Biochemist: The target is a thioredoxin family protein from an unclassified Haloplanus.

Target sequence: MTDTRTTDAPTPVRLDTAAALDRFVAAHDRALVEFYTAGCSACGAMEPVLGLVTEETGVPVAFVNPRGDPALIEDYDITRVPTLVVFEDGTPTDRLDDGFVGADRVVELLGYTDLL

Starting minibinder: SLEVFFRLIEAVKSKDYEEAKRLVKEIIRSGRVNELFRVVDEEVDPSYWPFFNALVAIYSSKNPRRMAKAFLRYYERRRDNEALIEMLRELLQ

Structure prediction before any mutation:
Amino acid sequence: MTDTRTTDAPTPVRLDTAAALDRFVAAHDRALVEFYTAGCSACGAMEPVLGLVTEETGVPVAFVNPRGDPALIEDYDITRVPTLVVFEDGTPTDRLDDGFVGADRVVELLGYTDLL
Amino acid sequence: SLEVFFRLIEAVKSKDYEEAKRLVKEIIRSGRVNELFRVVDEEVDPSYWPFFNALVAIYSSKNPRRMAKAFLRYYERRRDNEALIEMLRELLQ
């Protein structure tokens, strides 16, 4: 049982199907999604970082392992992990897939350059 | 060469966090973070991966102290990985 009365700081969610991801990004004006796999050490770095980002900005965050649903790889052209995608009104608008990214770069991508 | 990466791995395993801090900052400054993670993927047991994650995230940020506090808060709330919490507290000393 989670008390949402105090507007608990948003925490990242884990999604494992294309349908779940579609619903997630459609439900929010903006969302940040990280695609990861179990064998990716750099991907785990993002959990505390993106937790901080969502606490500070309110932007919902999801972690998606595309191995459970091949449609995720195809639909989002996932060739590397971690891959971060920003969605606005359900549409991908920005993407980072060139390796590890720090919180500063994520905050810049979201347009909150003064936040951290 | 790959020697700097194996030295960082040894420093983490031996809890030599001053050396780990120095080496990771060198790796970041030289633009070799992605190469580090590739070595970590192949050579390091996943139980140690959070240490490399924390070191890189902290020292690549504009405000390492704030980032270290955020990591500490994250792991303390989960009551997860006491050795990592120890490292984070030491980095904040």

Structural biologist: All structures and binding effects here are predictions from computer models, not measurements.

Biochemist: With phenylalanine in place of Asn53 and lysine in place of Phe71, is the binder predicted to hold on more firmly?

Structural biologist: No, far less firmly. Originally, Asn53 in binder helix 4 hydrogen-bonds to the target's Ser41 backbone, and Phe71 in helix 5 rests on the target's Pro48 and Val49. The new candidate has no reliable pose, so neither change can be singled out.

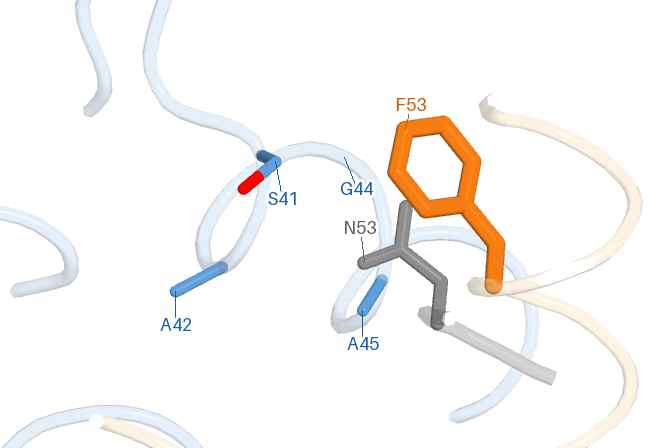
Phenylalanine in place of Asn53 near Ser41 and Ala45, with the old side chain gray, the new one orange and target residues blue. Each close-up shows one of several predicted models, with close polar atoms joined by dashes; the description keeps to bonds found in a majority of the models.

Biochemist: With glutamate in place of Val40 in helix 3, does predicted binding suffer?

Structural biologist: Yes, it suffers. Valine only grazes the target's Ser41, and glutamate finds no lasting partner. The binder's Asp41 loses its hydrogen bonds to that serine, and its Val33 leaves the target's Phe100, suggesting indirect damage.

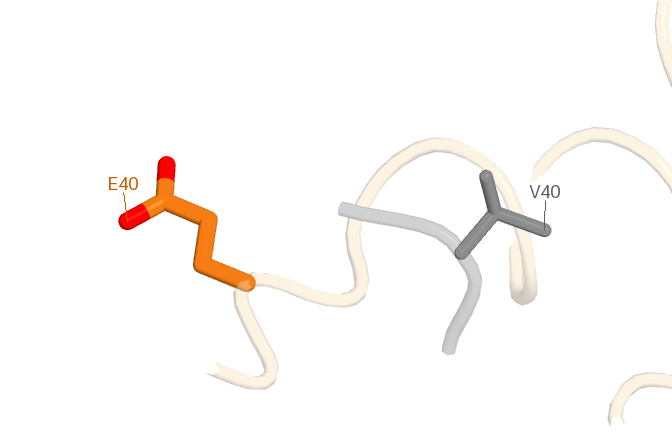
Glutamate in place of Val40, with the old binder overlaid on the new pose and no target residue close enough to draw.

Biochemist: Does alanine in place of Asn34, also in helix 3, make the modelled binder less effective?

Structural biologist: Yes, less effective. Asparagine hydrogen-bonds to the backbone of the target's Asp98 and Phe100 and lies against Gly99. Alanine's methyl group cannot form those bonds, which probably leaves this target loop less well anchored.

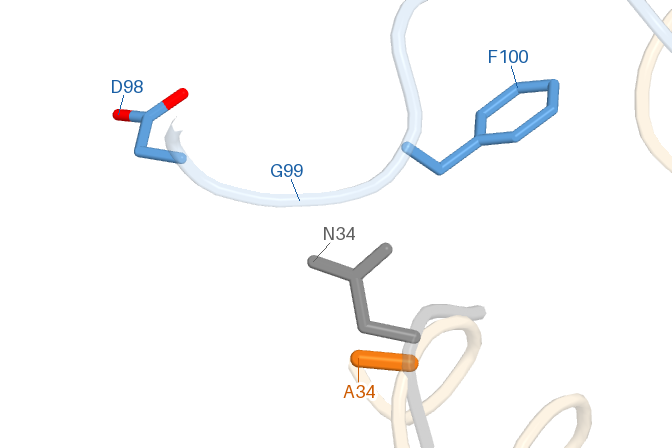
Alanine in place of Asn34, beside the target's Asp98, Gly99 and Phe100.

Biochemist: Would you expect isoleucine in place of Trp49, in helix 4, to loosen the hold?

Structural biologist: Yes, it loosens in the prediction. The broad ring covers the target's Gly39, Cys40 and Ser41, whereas isoleucine just brushes Ser41. The binder's Asp41 also loses its bond to that serine's backbone. Isoleucine seems to offer nothing in return, and the starting design stays.

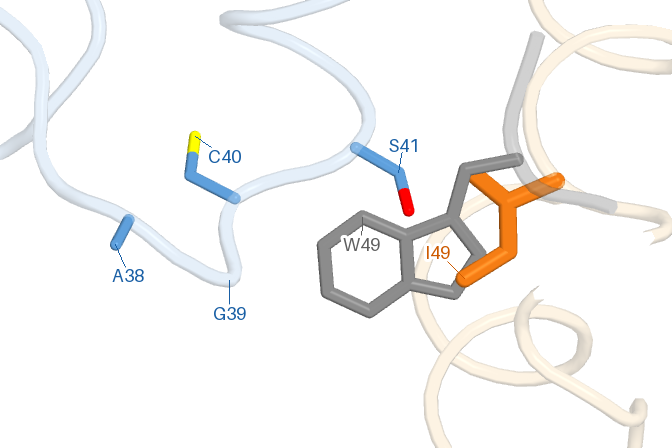
Isoleucine in place of Trp49, near the target's Gly39, Cys40 and Ser41.

Biochemist: Would isoleucine in place of Phe71 count as an affinity-maturing change?

Structural biologist: Yes, predicted affinity rises, making this the best design so far. Isoleucine keeps the target's Pro48 but releases Val49. The binder's Phe37 gains the target's Ala45, and its Ser60 gains Phe100, although its Asn53 and Tyr74 lose hydrogen bonds. Perhaps the smaller hydrophobic side chain lets the helices settle better.

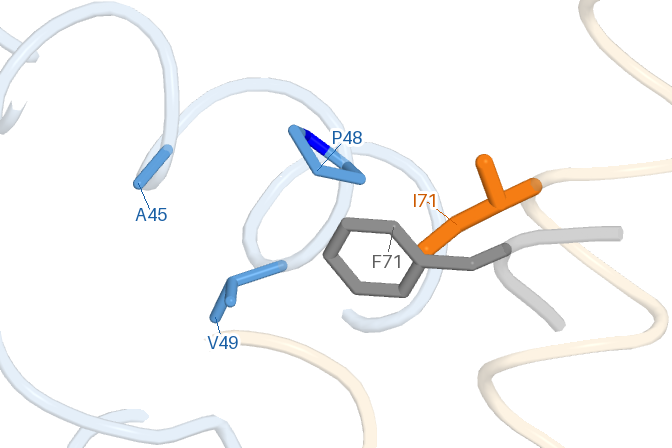
Isoleucine in place of Phe71, near the target's Pro48 and Val49.

Biochemist: Building on that, would glutamine in place of Asn53 give a firmer predicted grip?

Structural biologist: Yes, firmer, and we keep it. Asparagine by now only touches the target's Gly44 and Ala45. Glutamine retains both, adds contact with Ser41 and restores the hydrogen bond to its backbone. The extra methylene plausibly supplies the reach.

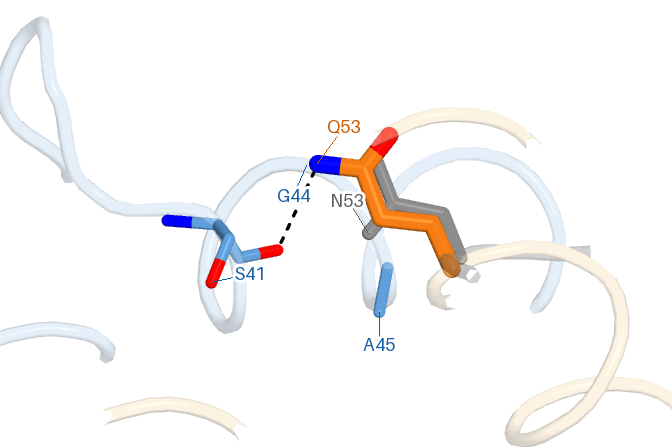
Glutamine in place of Asn53, with the target's Ser41, Gly44 and Ala45.

Biochemist: With serine in place of Arg38 and glutamine in place of Ser61, does modelled binding suffer?

Structural biologist: No, it actually improves, and both join the best design so far. Position 38, in helix 3, has no stable target contact either way. In a binder loop, Ser61 skims the target's Asp104, while glutamine hydrogen-bonds to the Ala103 backbone. That bond may help, but the changes come together, so credit cannot be assigned.

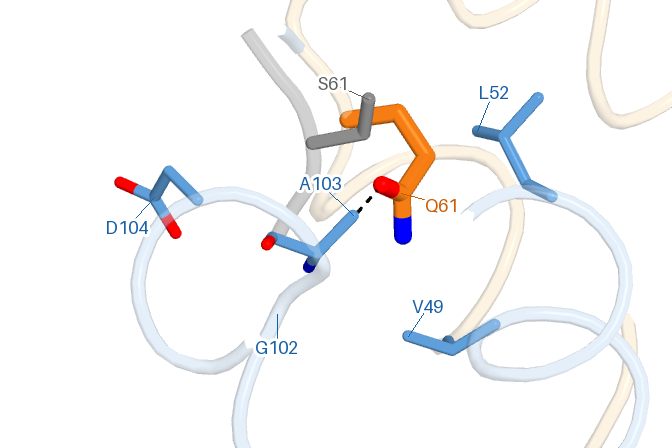
Glutamine in place of Ser61, near the target's Ala103 and Asp104.

Biochemist: Does threonine in place of Phe37, in helix 3, render the binder less effective?

Structural biologist: No, it is predicted to be about equally effective. Phenylalanine spans the target's Ser41, Ala42, Ala45 and Phe100, while threonine keeps only the first two and loses a backbone hydrogen bond to Ser41. New packing by the binder's Asp41 against the target's Cys40 and Ser41 may compensate. Phe37 stays.

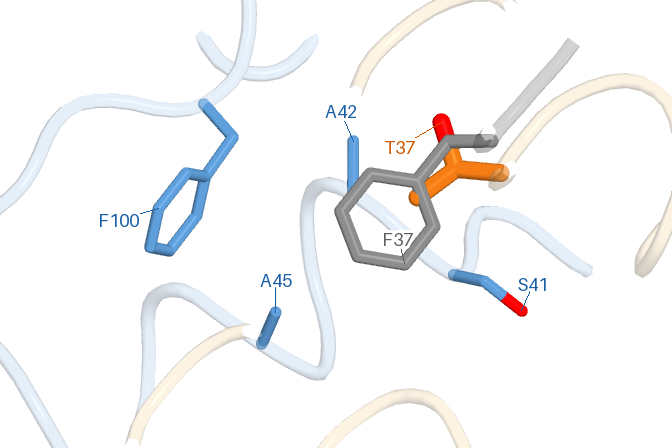
Threonine in place of Phe37, with the target's Ser41, Ala42, Ala45 and Phe100.

Biochemist: Would you expect leucine in place of Gln61 to loosen the hold?

Structural biologist: No, the computed hold is essentially unchanged. Leucine gives up the hydrogen bond to the target's Ala103 but nestles against Ala103, Asp104 and Leu116, and the binder's Lys62 and Arg66 gain hydrogen bonds. The trade appears even, so glutamine remains.

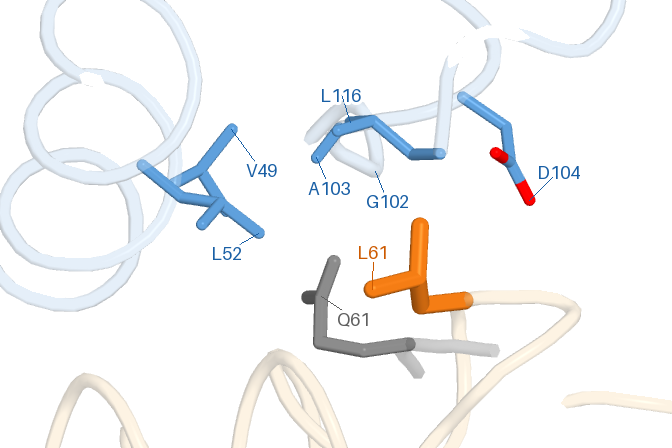
Leucine in place of Gln61, near the target's Ala103, Asp104 and Leu116.

Biochemist: Is glutamate in place of Gln61 affinity-maturing?

Structural biologist: No, predicted affinity stays flat, and we don't adopt it. Glutamate has nearly the same shape and also hydrogen-bonds to the target's Ala103 backbone. This loop position seems to tolerate charge as well.

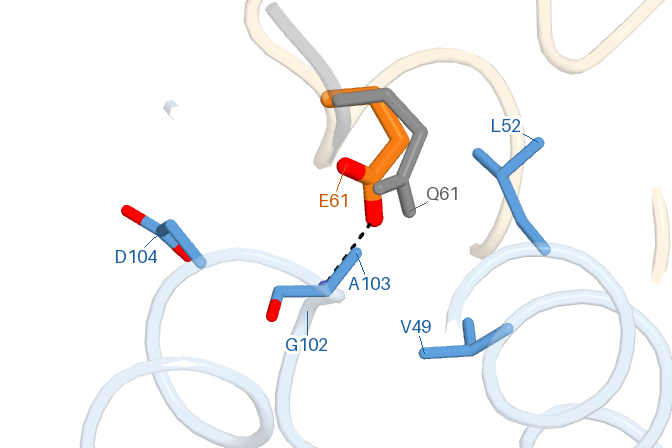
Glutamate in place of Gln61, near the target's Ala103 and Asp104.

Biochemist: With valine in place of Ala57 in helix 4, would the modelled binder hold on more firmly?

Structural biologist: No, less firmly. Alanine lightly touches the target's Ala45, Pro48, Val49 and Phe100, and valine presses on all but Pro48. Meanwhile the binder's Ser60, Lys62 and Arg66 lose contact with Phe100, Leu116 and Leu52, respectively. The branched side chain may wedge the surfaces apart.

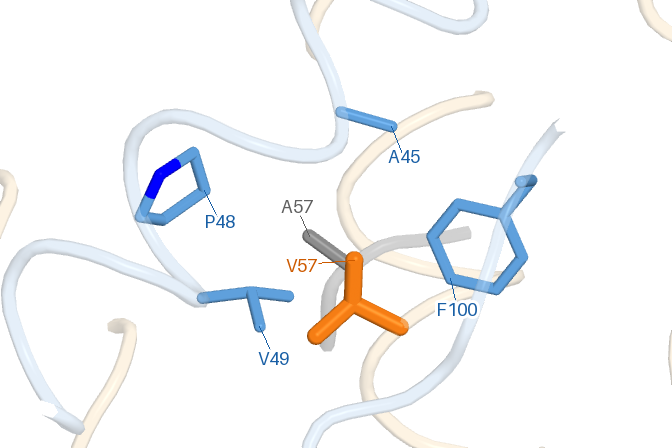
Valine in place of Ala57, among the target's Ala45, Pro48, Val49 and Phe100.

Biochemist: With phenylalanine in place of neighbouring Val56, does binding suffer?

Structural biologist: No, it is predicted to hold steady. Both side chains rest on the target's Phe100, and the binder's Ala57 picks up Pro48. Valine apparently supplies enough hydrophobic surface already, so it stays.

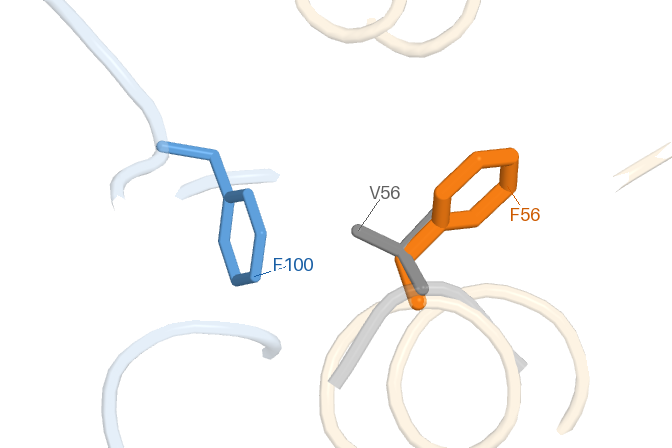
Phenylalanine in place of Val56, beside the target's Phe100.

Biochemist: Does methionine in place of Ala70, in helix 5, make the binder less effective?

Structural biologist: No, about equally effective in the model. Alanine has no persistent contact at this stage, while methionine reaches the target's Pro48, Gly51 and Leu52. The contacts don't explain why this brings no gain. We keep alanine.

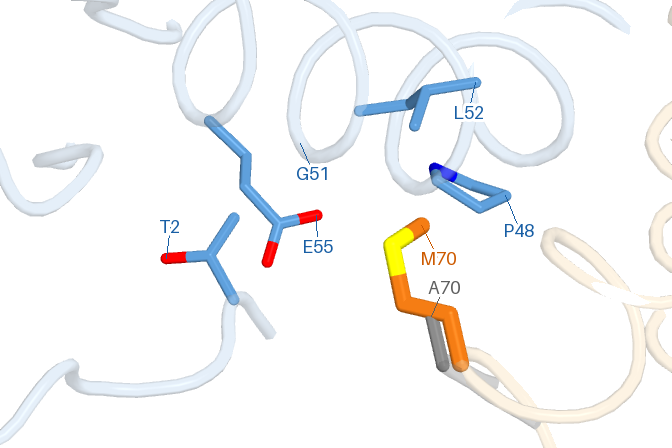
Methionine in place of Ala70, near the target's Pro48, Gly51 and Leu52.

Biochemist: Would you expect leucine in place of Arg77, further along helix 5, to loosen the hold?

Structural biologist: No, the predicted hold is much the same. Arginine's starting salt bridge with the target's Glu55 is already gone in the best design so far, and leucine finds no partner either. Little seems at stake, and arginine stays.

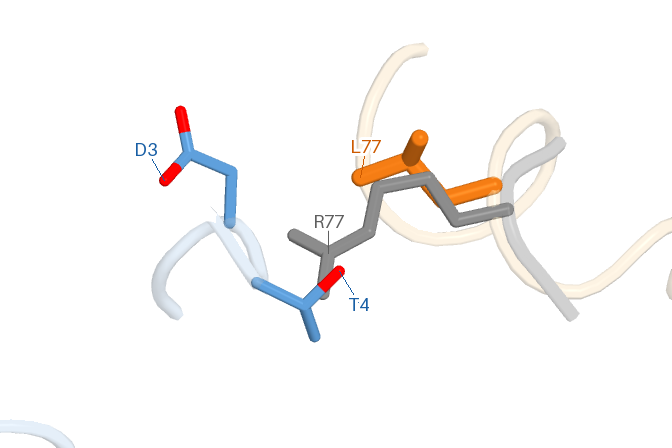
Leucine in place of Arg77, with the target's Asp3 and Thr4.

Biochemist: Would lysine in place of Tyr74, in the same helix, mature affinity?

Structural biologist: No, computed affinity stays level, so tyrosine remains. It now only grazes the target's Met1, and lysine makes no lasting contact. The binder's Phe37 loses its backbone bond to the target's Ser41, apparently at little cost.

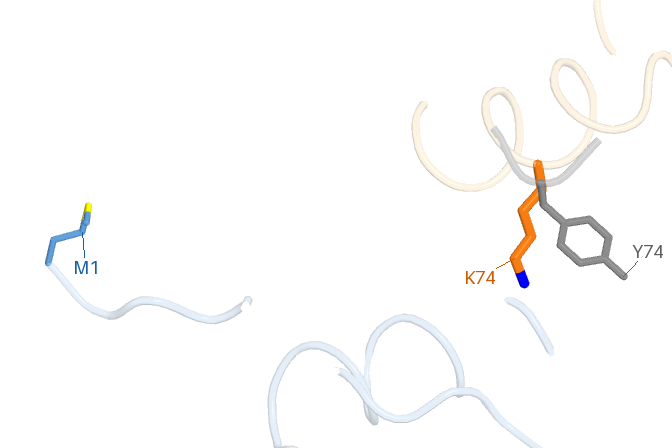
Lysine in place of Tyr74, with the target's Met1.

Biochemist: With glutamate in place of Phe37, is a firmer grip predicted?

Structural biologist: No, a far weaker one. Glutamate hydrogen-bonds to the target's Ser41 and the Ala42 backbone but abandons Ala45 and Phe100. The binder's Asp41 also loses a bond to Ser41. Threonine gives up the same packing harmlessly, so the likelier problem is a partly buried negative charge close to the binder's Asp41.

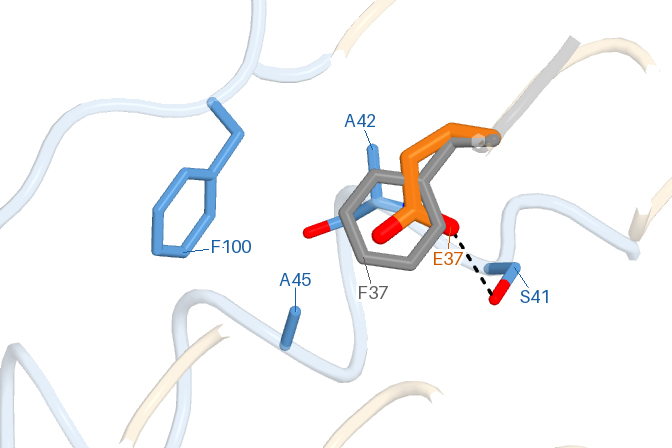
Glutamate in place of Phe37, with the target's Ser41, Ala42, Ala45 and Phe100.

Biochemist: With serine in place of Trp49, does predicted binding suffer?

Structural biologist: No, it holds steady, and tryptophan stays. Serine trades the ring's cover of the target's Gly39, Cys40 and Ser41 for a hydrogen bond to Ser41, while the binder's Phe37 and Gln53 lose bonds to that residue. The new bond, which isoleucine cannot make, may explain why serine is tolerated.

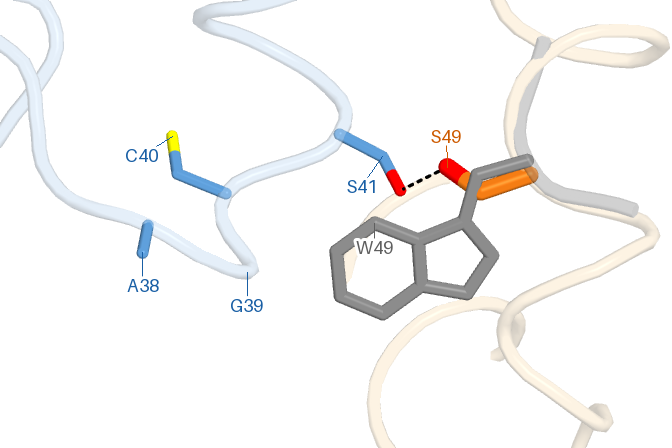
Serine in place of Trp49, near the target's Gly39, Cys40 and Ser41.

Biochemist: Which candidate is best overall?

Structural biologist: The one with isoleucine in place of Phe71, glutamine in place of Asn53, serine in place of Arg38 and glutamine in place of Ser61. It is predicted to bind far better than the starting design, with a confidently modelled interface.

Its sequence: SLEVFFRLIEAVKSKDYEEAKRLVKEIIRSGRVNELFSVVDEEVDPSYWPFFQALVAIYSQKNPRRMAKAILRYYERRRDNEALIEMLRELLQ

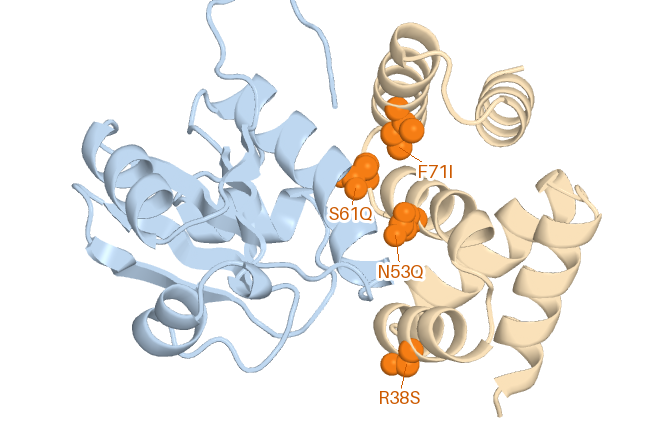
The final complex, with the target pale blue, the binder pale orange and side chains that differ from the start as orange spheres.

Biochemist: What does this target want from a binder?

Structural biologist: The predictions favor hydrogen bonds surrounded by well-fitted hydrophobic packing. Around the target's Ser41, that means the binder's Asp41, glutamine at 53, an uncharged residue such as phenylalanine or threonine at 37, and tryptophan or serine at 49. The target's Phe100 loop suits Asn34 for backbone bonds, with Val33 and Val56 against the ring.

Along the target's helix from Pro48 to Glu56, the models favor isoleucine over phenylalanine at binder position 71, with Met67 adding packing and Arg66 pairing with the target's Glu55 and Glu56. Binder positions 61, 70, 74 and 77 look permissive. The predictions argue against glutamate at 37 or 40, alanine at 34, isoleucine at 49, valine at the snug position 57, and phenylalanine at 53 combined with lysine at 71.